# Designing a nanobody against a bacterial Mrr-like domain

How do you grip a protein surface where acids, bases and greasy side chains sit side by side? Each charged group that gets buried gives up water and needs a suitable partner in return, while the nonpolar groups need a close fit. That is the problem posed by this site of helices and loops on a bacterial restriction system protein with an Mrr-like N-terminal domain. The binder is a 113-residue nanobody (VHH).

Target sequence: MMIPDFQSIMLPLLKISEDKKEHTLQEVRNSLADYFNLTKEEKSKLLSKSKQPVFNNRVGWARTYLKKAGLLEYTPKGHFRITERGLKVLQEKPSIINVKYLKQFPELLEFIKPTKKEKKIKDKGIELLLEEKTPEDLLEIG

Starting nanobody: QVQLQESGGGLVQPGGSLRLSCAASGTLVGKLAAGWYRQAPGKERELVASILSSGSTNYAESVEGRFTISRDNVKNTLYLQMNSLKPEDTAMYYCRDIIGDSWGQGTQVTVSS

Predicted structure:
């Protein structure tokens, strides 16, 4: 019983976006939960700090990294769609899209550059950093 | 592993209609992000229509308003209803499990006088 990490979510998420249409995070979370055959228990597992469902948070981070790498773009109302770069990546049929793969894109390198604070966090690994809400979640209008 | 088999292609006059079927096995069609693609001679394969497990659908601009993607979860079958067919719709049509990247063998649609 394992909830997929955000890096294993990135390629499936990009594939759903291949239609060039706007997608919401909620619709993609639902589709990906079905793809990964998540149980009710796995869907409801919460992060200890933010209390957000673990899977929903990881889908959010997958979208954030894809957007920062220029493979997705945001649309009005906080929706998103695939870019031409994202379509070209899909045409290359990669077996995986992870952070190492995305480092080929200069825009992502700028996003992940360590600051002095982030050097301490780097010792704990990327998975621990992903226990927090995404920047997009923090900007959500309530 | 999902297996996909298309049927329902054929020769039709401009303005006519066809319904393509894609029988799925190995998984439930309702769980798939699924789509219909087409490839005309000498061209690259293109997405025509998609449906997510939620039921949300999307269409290529060239077919919007004329084609309808749907599924029957009891028969475990994906459909593409094609109305107002044009010669430009002539192609081999494929169904696909989009995330799993599984394809059917295709069914030919030819729109000609």
């Amino acid at each position: 019983m394992m909830i997929p990490d955000f890096q294993s979510i990135m390629l499936p998420l990009l594939k759903i976006s291949e239609d060039k249409k706007e997608h919401t995070l909620q619709e993609v979370r639902n589709s990906l939960a079905d793809y990964f055959n998540l149980t009710k228990e796995e869907k409801s597992k919460l992060l200890s700090k933010s209390k957000q469902p673990v899977f929903n948070n990881r889908v959010g981070w997958a979208r954030t990294y894809l957007k920062k790498a220029g493979l997705l773009e945001y649309t009005p109302k906080g929706h998103f769609r695939i870019t031409e770069r994202g379509l070209k990546v899909l045409q290359e049929k990669p077996s995986i899209i992870n952070v190492k793969y995305l480092k080929q894109f200069p825009e992502l390198l700028e996003f992940i550059k360590p600051t002095k604070k982030e050097k301490k966090i780097k010792d704990k690994g990327i998975e621990l950093l992903l226990e927090e809400k995404t920047p997009e979640d923090l900007l959500e209008i309530g | 592993q999902v297996q996909l088999q298309e049927s329902g292609g054929g020769l039709v006059q401009p303005g006519g209609s066809l319904r393509l079927s894609c029988a799925a096995s190995g998984t439930l069609v309702g769980k798939l992000a699924a789509g219909w693609y087409r490839q005309a001679p000498g061209k690259e394969r293109e997405l025509v229509a998609s449906i997510l497990s939620s039921g949300s659908t999307n269409y290529a601009e060239s077919v919007e308003g004329r084609f309808t993607i749907s599924r029957d979860n009891v028969k475990n079958t994906l459909y593409l209803q094609m109305n107002s067919l044009k010669p430009e719709d002539t192609a081999m049509y494929y169904c696909r499990d989009i995330i799993g990247d599984s394809w059917g063998q295709g069914t030919q649609v030819t729109v000609s006088s």

All structures here are modelled, and every effect on binding is a prediction from evaluating those models, not a measurement. Numbering runs sequentially along each chain and follows no antibody scheme.

At the outset, the binder's CDR2 lies along target Asp19, Lys21, Glu27 and Asp34, while CDR3 meets Pro12, Lys15, Ile16, Glu18 and Tyr35. Each step mutates the template, meaning the best design so far, and is compared with it.

## Step 1: Ser56→Thr

With Ser56→Thr in CDR2, predicted binding is essentially unchanged. The serine only grazes target Glu27, and threonine makes no lasting contact. Both are small alcohols, and the extra methyl group apparently finds nothing useful to do. The starting design remains the template.

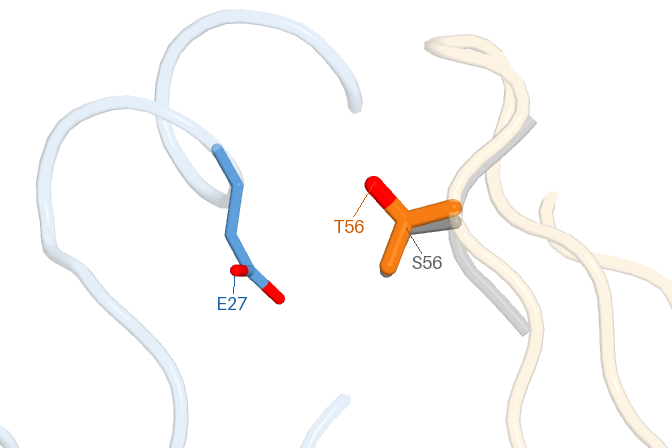
Ser56→Thr near target Glu27, with the old side chain in gray, the new one in orange and target residues in blue. Here and below, any dashes link polar atoms that lie close in one sampled model; the discussion ignores those that don't recur across predictions.

## Step 2: Ala34→Thr/Ile98→Phe

Ala34→Thr/Ile98→Phe is expected to give a weaker binder. Binder position 34, in CDR1, stays off the target either way. In CDR3, Ile98 rests against target Lys15, whereas phenylalanine lies against Ile16, Glu18 and Asp19. Binder Ser50 also gains a hydrogen bond to Asp19, and binder Arg96 settles against Glu18.

More contact need not help: a nonpolar ring may shield those carboxylates from water without compensating them. Thr34 could also be responsible, and neither mutation is kept.

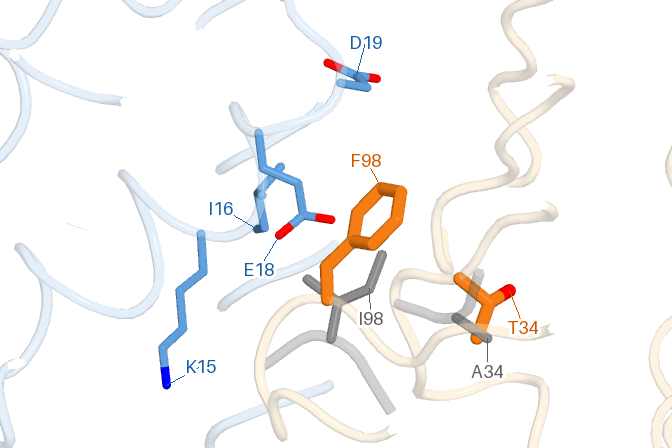
Ile98→Phe and Ala34→Thr, with target Lys15, Ile16, Glu18 and Asp19.

## Step 3: Asp101→Ile

Asp101→Ile is predicted to diminish binding sharply. This CDR3 aspartate only brushes target Lys15, yet without it the model cannot place the nanobody reliably. So light a contact hardly explains the loss. The carboxylate may offer longer-range attraction to the lysine, or help shape CDR3. Asp101 stays.

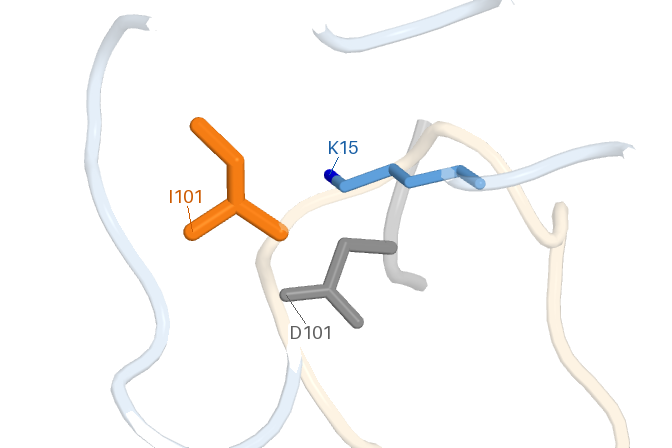
Asp101→Ile beside target Lys15.

## Step 4: Ala34→Met

Predicted affinity is higher with Ala34→Met. Neither side chain at this CDR1 position keeps in touch with the target, so contacts do not explain the gain. Methionine is long and flexible, and might fill space within the nanobody and support the binding loops. The Met34 design becomes the template.

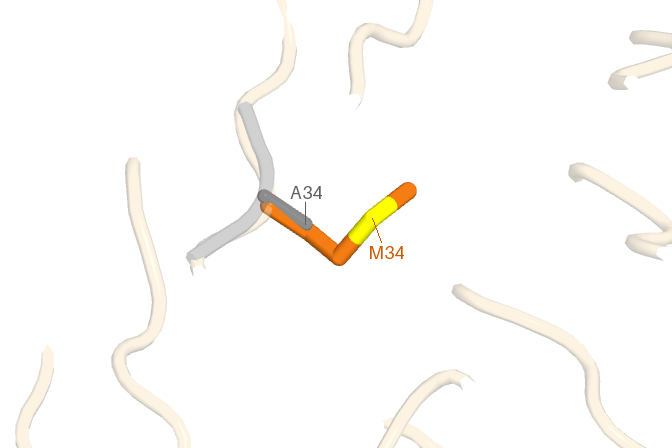
Ala34→Met, with no target residue close enough to be drawn.

## Step 5: Asp101→Ala

Asp101→Ala makes predicted binding much weaker. In this template the aspartate sits at the fringe of target Lys15 and Lys93, and the alanine variant has no dependable binding geometry. Since a small replacement fares like the bulkier isoleucine, crowding is an unlikely cause, and the missing carboxylate is the better suspect. The template stands.

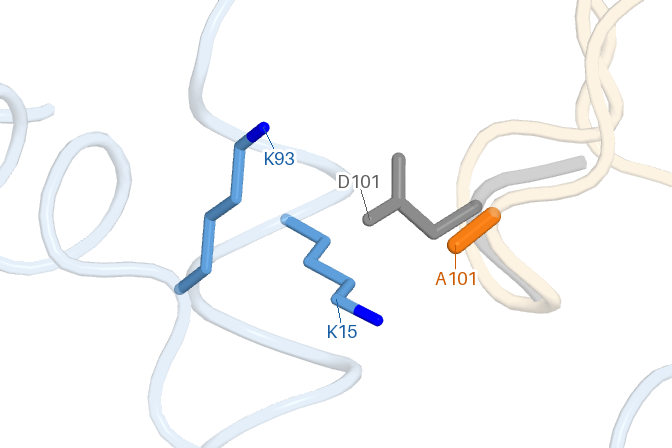
Asp101→Ala with target Lys15 and Lys93.

## Step 6: Met34→Ala/Ile98→Thr

For Met34→Ala/Ile98→Thr, predicted binding is reduced. Binder residue 34 is again clear of the target. Thr98 keeps isoleucine's contact with target Lys15 and adds Glu18, while binder Ser50 hydrogen-bonds to Asp19.

Threonine is branched like isoleucine but offers less hydrocarbon to the lysine's long stem. However, this pair also undoes step 4, which might account for the whole decline. Met34 and Ile98 are retained.

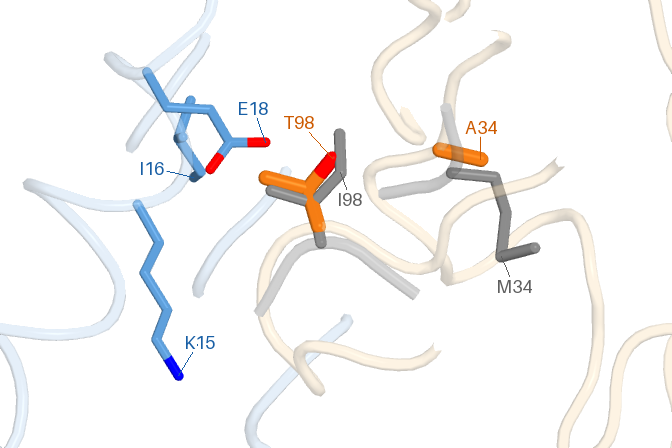
Ile98→Thr and Met34→Ala, with target Lys15, Ile16 and Glu18.

## Step 7: Ile98→Tyr/Asp101→Gln

Ile98→Tyr/Asp101→Gln is expected to be a far weaker binder. No trustworthy complex emerges, so there are no new contacts to interpret. The pair puts a large ring where isoleucine met target Lys15, and a neutral amide in place of the acid near Lys15 and Lys93. Losing Asp101 could be enough, which leaves tyrosine's share unclear. Both are dropped.

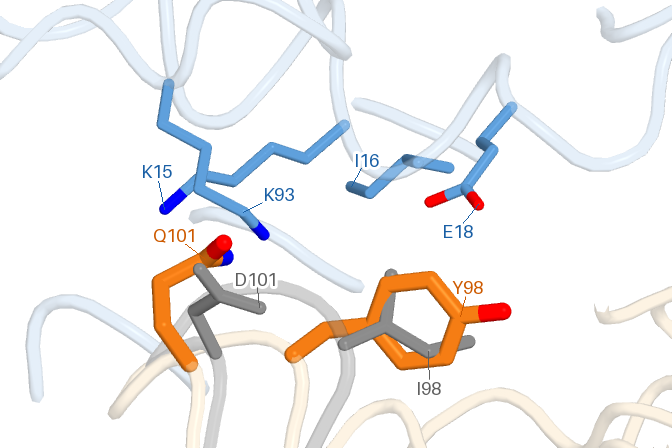
Ile98→Tyr/Asp101→Gln laid onto the template's pose, with target Lys15, Ile16, Glu18 and Lys93.

## Step 8: Asn58→Lys/Ile99→Ala

Predicted affinity is much lower for Asn58→Lys/Ile99→Ala, and the modelled docking becomes uncertain. In the template, CDR2's Asn58 hydrogen-bonds to target Asp19 and leans on Lys21. CDR3's Ile99 nestles among target Pro12, Ile16 and Tyr35, with a backbone hydrogen bond to Lys15.

Alanine would leave that hydrophobic patch largely uncovered, and lysine would bring a positive charge close to Lys21. Either could matter, and neither is adopted.

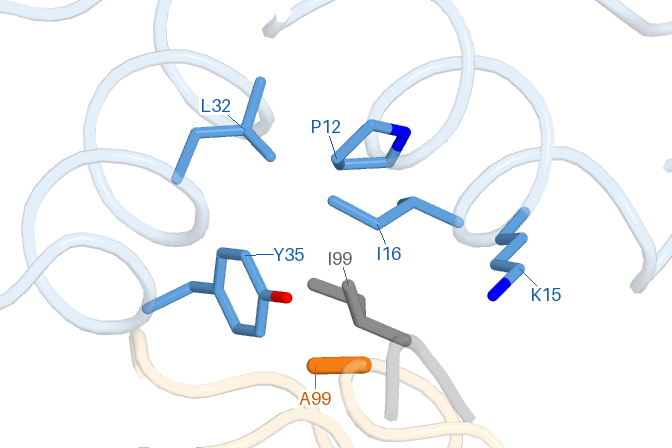
Ile99→Ala laid onto the template's pose, with target Pro12, Lys15, Ile16, Leu32 and Tyr35.

## Step 9: Val29→Ile/Ser56→Thr

Val29→Ile/Ser56→Thr is predicted to boost binding. CDR1 position 29 has no persistent target contact before or after, and Thr56 gives up serine's glancing touch on Glu27. Elsewhere, binder Asn58 now rests on target Asp19, and binder Arg96 approaches the similarly charged Lys15.

These shifts offer no clear explanation. Thr56 alone made little difference in step 1, hinting at an indirect effect of Ile29, but that was a different template. Both mutations carry forward.

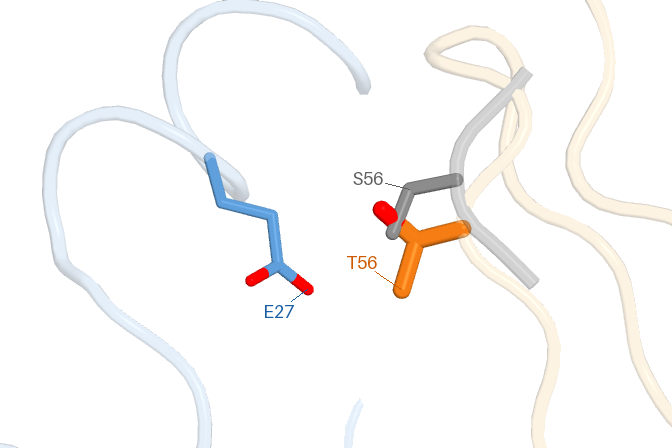
Ser56→Thr near target Glu27.

## Step 10: Thr56→Arg/Asn58→Ser

With Thr56→Arg/Asn58→Ser, predicted binding is improved. Where threonine did not engage the target, Arg56 lies along Glu27, forms a salt bridge with it, and hydrogen-bonds to His23 and the backbone of Glu22. Ser58 preserves asparagine's hydrogen bond to Asp19 and its contact with Asp19 and Lys21. Binder Lys31 also gains a salt bridge to target Asp34.

Arginine's reach and its broad, hydrogen-donating tip seem well matched to this cluster of acceptors, though the step cannot separate the two mutations. This is the new template.

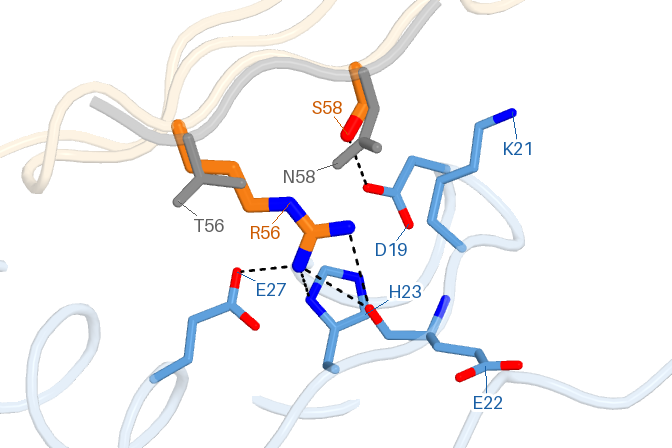
Asn58→Ser and Thr56→Arg, with target Asp19, Lys21, Glu22, His23 and Glu27.

## Step 11: Ile99→Arg/Asp101→Gly

A large drop in predicted affinity follows Ile99→Arg/Asp101→Gly, with no credible bound arrangement. Arginine would push a charge into the Pro12, Ile16 and Tyr35 patch that isoleucine covers, while glycine removes the acid near target Lys15. The first change looks chemically unsuitable, but the second may suffice by itself. The template is kept.

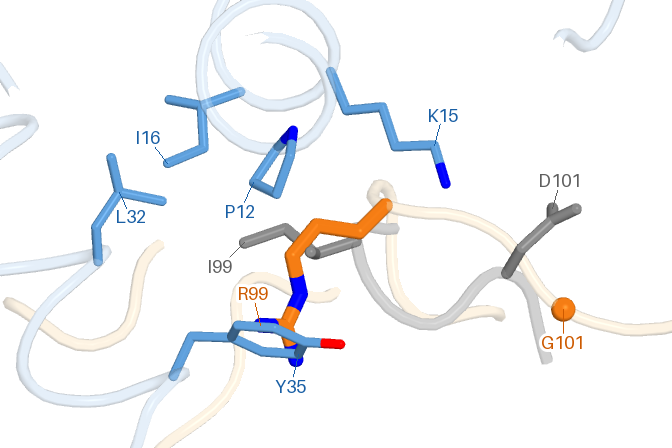
Ile99→Arg/Asp101→Gly laid onto the template's pose, with target Pro12, Lys15, Ile16, Leu32 and Tyr35.

## Step 12: Arg56→Leu

Predicted binding is weaker with Arg56→Leu. Leucine still touches target Glu27 but cannot make the salt bridge or the hydrogen bonds to His23 and Glu22. Binder Lys31 also leaves target Asp34 and hydrogen-bonds to Asn37 instead.

This single mutation shows that Arg56 contributes in the model, probably through its charged, polar tip, since hydrocarbon contact does not replace it. Arginine stays.

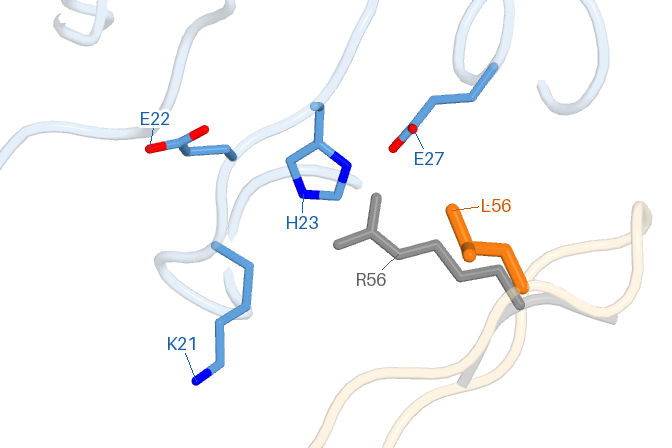
Arg56→Leu with target Lys21, Glu22, His23 and Glu27.

## Step 13: Arg96→Tyr

The Arg96→Tyr variant is expected to be a weaker binder. This CDR3 arginine forms a salt bridge with target Glu18 while sitting close to the positive Lys15, and tyrosine holds on to neither. The attraction to Glu18 apparently outweighs any repulsion from the lysine, so Arg96 is retained.

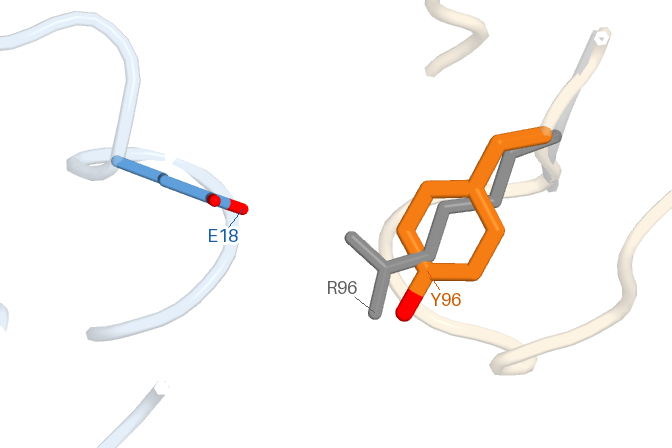
Arg96→Tyr beside target Glu18.

## Step 14: Asp97→Ser/Gly100→Trp

Asp97→Ser/Gly100→Trp greatly reduces predicted binding. Binder position 97 stays away from the target in both forms. Gly100 skims target Tyr35, while tryptophan only skims Lys15. Binder Ile99 gains contact with Lys15 and Asp101 forms a salt bridge to it, but binder Lys31 and Arg96 lose their bridges to Asp34 and Glu18.

That pattern suggests a shifted CDR3 and a reseated nanobody. Glycine permits backbone shapes that tryptophan resists, and Asp97 may brace the loop from within. Neither mutation is carried forward.

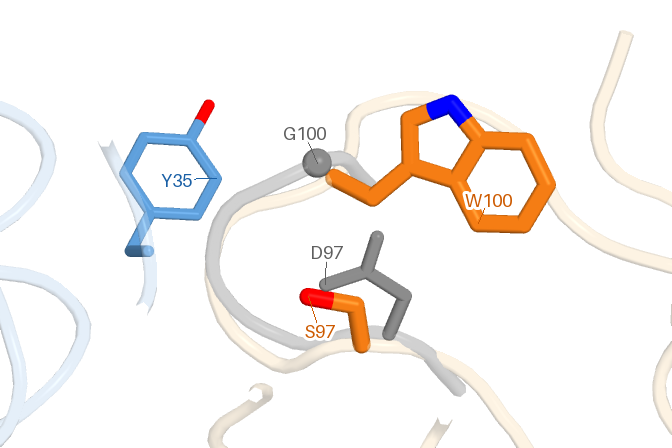
Gly100→Trp and Asp97→Ser, with target Tyr35.

## Step 15: Ile98→Tyr

On its own, Ile98→Tyr makes predicted affinity far lower. Isoleucine's firm contact with target Lys15 gives way to faint ones with Lys15, Ile16 and Asp19. Binder Lys31 loses its salt bridge to target Asp34, framework Leu47 comes off Glu18, and Arg96 moves away from Lys15.

The ring probably fits poorly and disturbs the wider interface. Tyrosine is thus costly even with Asp101 present, and Ile98 remains.

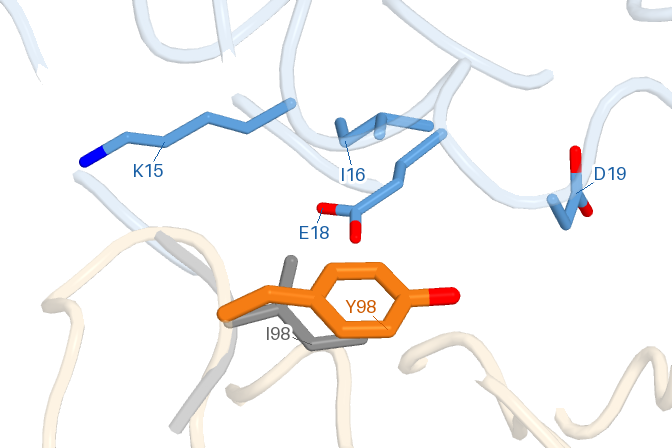
Ile98→Tyr with target Lys15, Ile16, Glu18 and Asp19.

## Step 16: Leu52→Glu/Ser58→Asp

Leu52→Glu/Ser58→Asp is predicted to diminish binding severely, leaving the nanobody without a well-defined placement. In the template, Leu52 lies against target Glu27, and Ser58 hydrogen-bonds to Asp19. Each mutation would therefore set a carboxylate opposite another carboxylate. Repulsion is the natural inference, although the individual costs are unknown. Both are discarded.

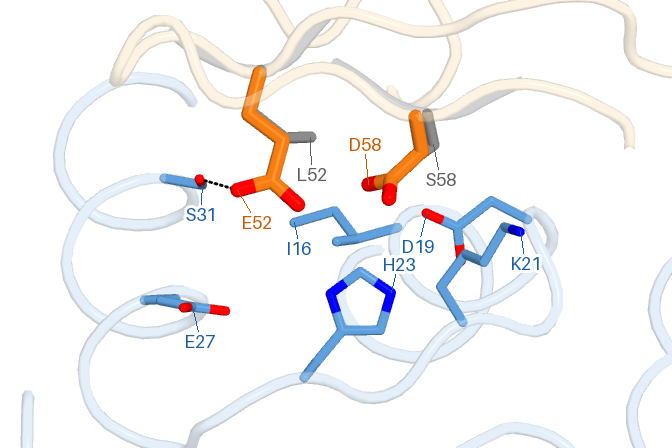
Leu52→Glu/Ser58→Asp laid onto the template's pose, with target Ile16, Asp19, Lys21, His23, Glu27 and Ser31.

## Step 17: Arg56→Asn/Ile98→Trp

Predicted binding is much weaker for Arg56→Asn/Ile98→Trp, and the model finds no convincing complex. Asparagine lacks the charge for a salt bridge to target Glu27 and is probably too short for His23 and Glu22. Tryptophan puts a still larger ring where Ile98 met Lys15. Both concerns fit earlier steps, but their effects cannot be separated here. The template stands.

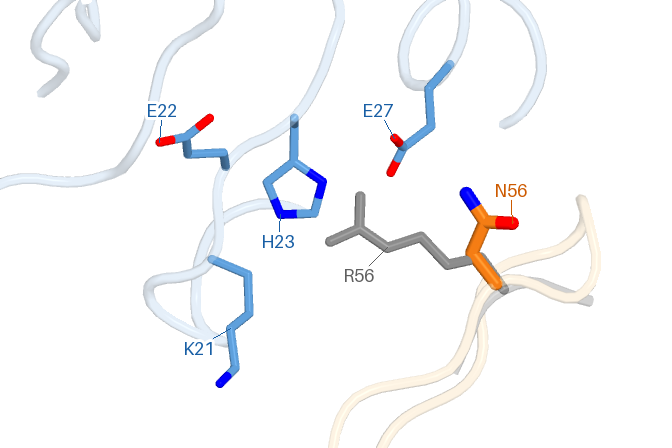
Arg56→Asn laid onto the template's pose, with target Lys21, Glu22, His23 and Glu27.

## The resulting design

The best design overall comes from step 10 and carries Val29→Ile/Ala34→Met/Ser56→Arg/Asn58→Ser. Its predicted affinity is far higher than the starting nanobody's, and its interface is modelled with confidence.

Final nanobody: QVQLQESGGGLVQPGGSLRLSCAASGTLIGKLAMGWYRQAPGKERELVASILSSGRTSYAESVEGRFTISRDNVKNTLYLQMNSLKPEDTAMYYCRDIIGDSWGQGTQVTVSS

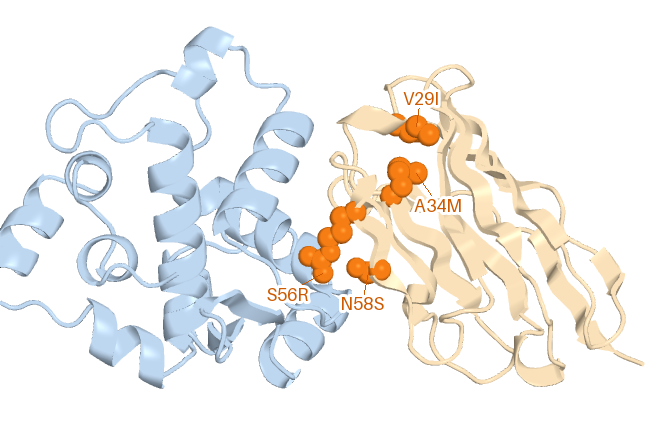
The whole final complex, with the target in pale blue, the binder in pale orange and side chains that differ from the start as orange spheres.

## What this target wants

The predictions favor positive side chains facing the target's acids: binder Arg56 at Glu27, Arg96 at Glu18 and Lys31 at Asp34. Single mutations support both arginines, while Lys31 is inferred from contacts alone. Position 58 suits a neutral hydrogen-bonding residue, serine or asparagine, facing Asp19. The modelled interface also includes hydrogen bonds from binder Tyr37 to Glu18, Ser53 to Asp34 and the Tyr59 backbone to Lys21.

For nonpolar contact, the favored design uses aliphatic side chains: Ile98 against target Lys15, Ile99 on the Pro12, Ile16 and Tyr35 patch, Leu52 against Glu27, and Leu47 against Glu18 and Asp19. Of these, only Ile98 was changed alone. Residues with little or no contact also count, so the predictions favor keeping Asp101 and Met34, and more tentatively Ile29.

Above all, they argue against removing Asp101 or putting an aromatic ring, especially tyrosine, at position 98. On the less direct evidence of paired mutations, also avoid acids at 52 and 58, shrinking or charging Ile99, and disturbing Asp97 and Gly100.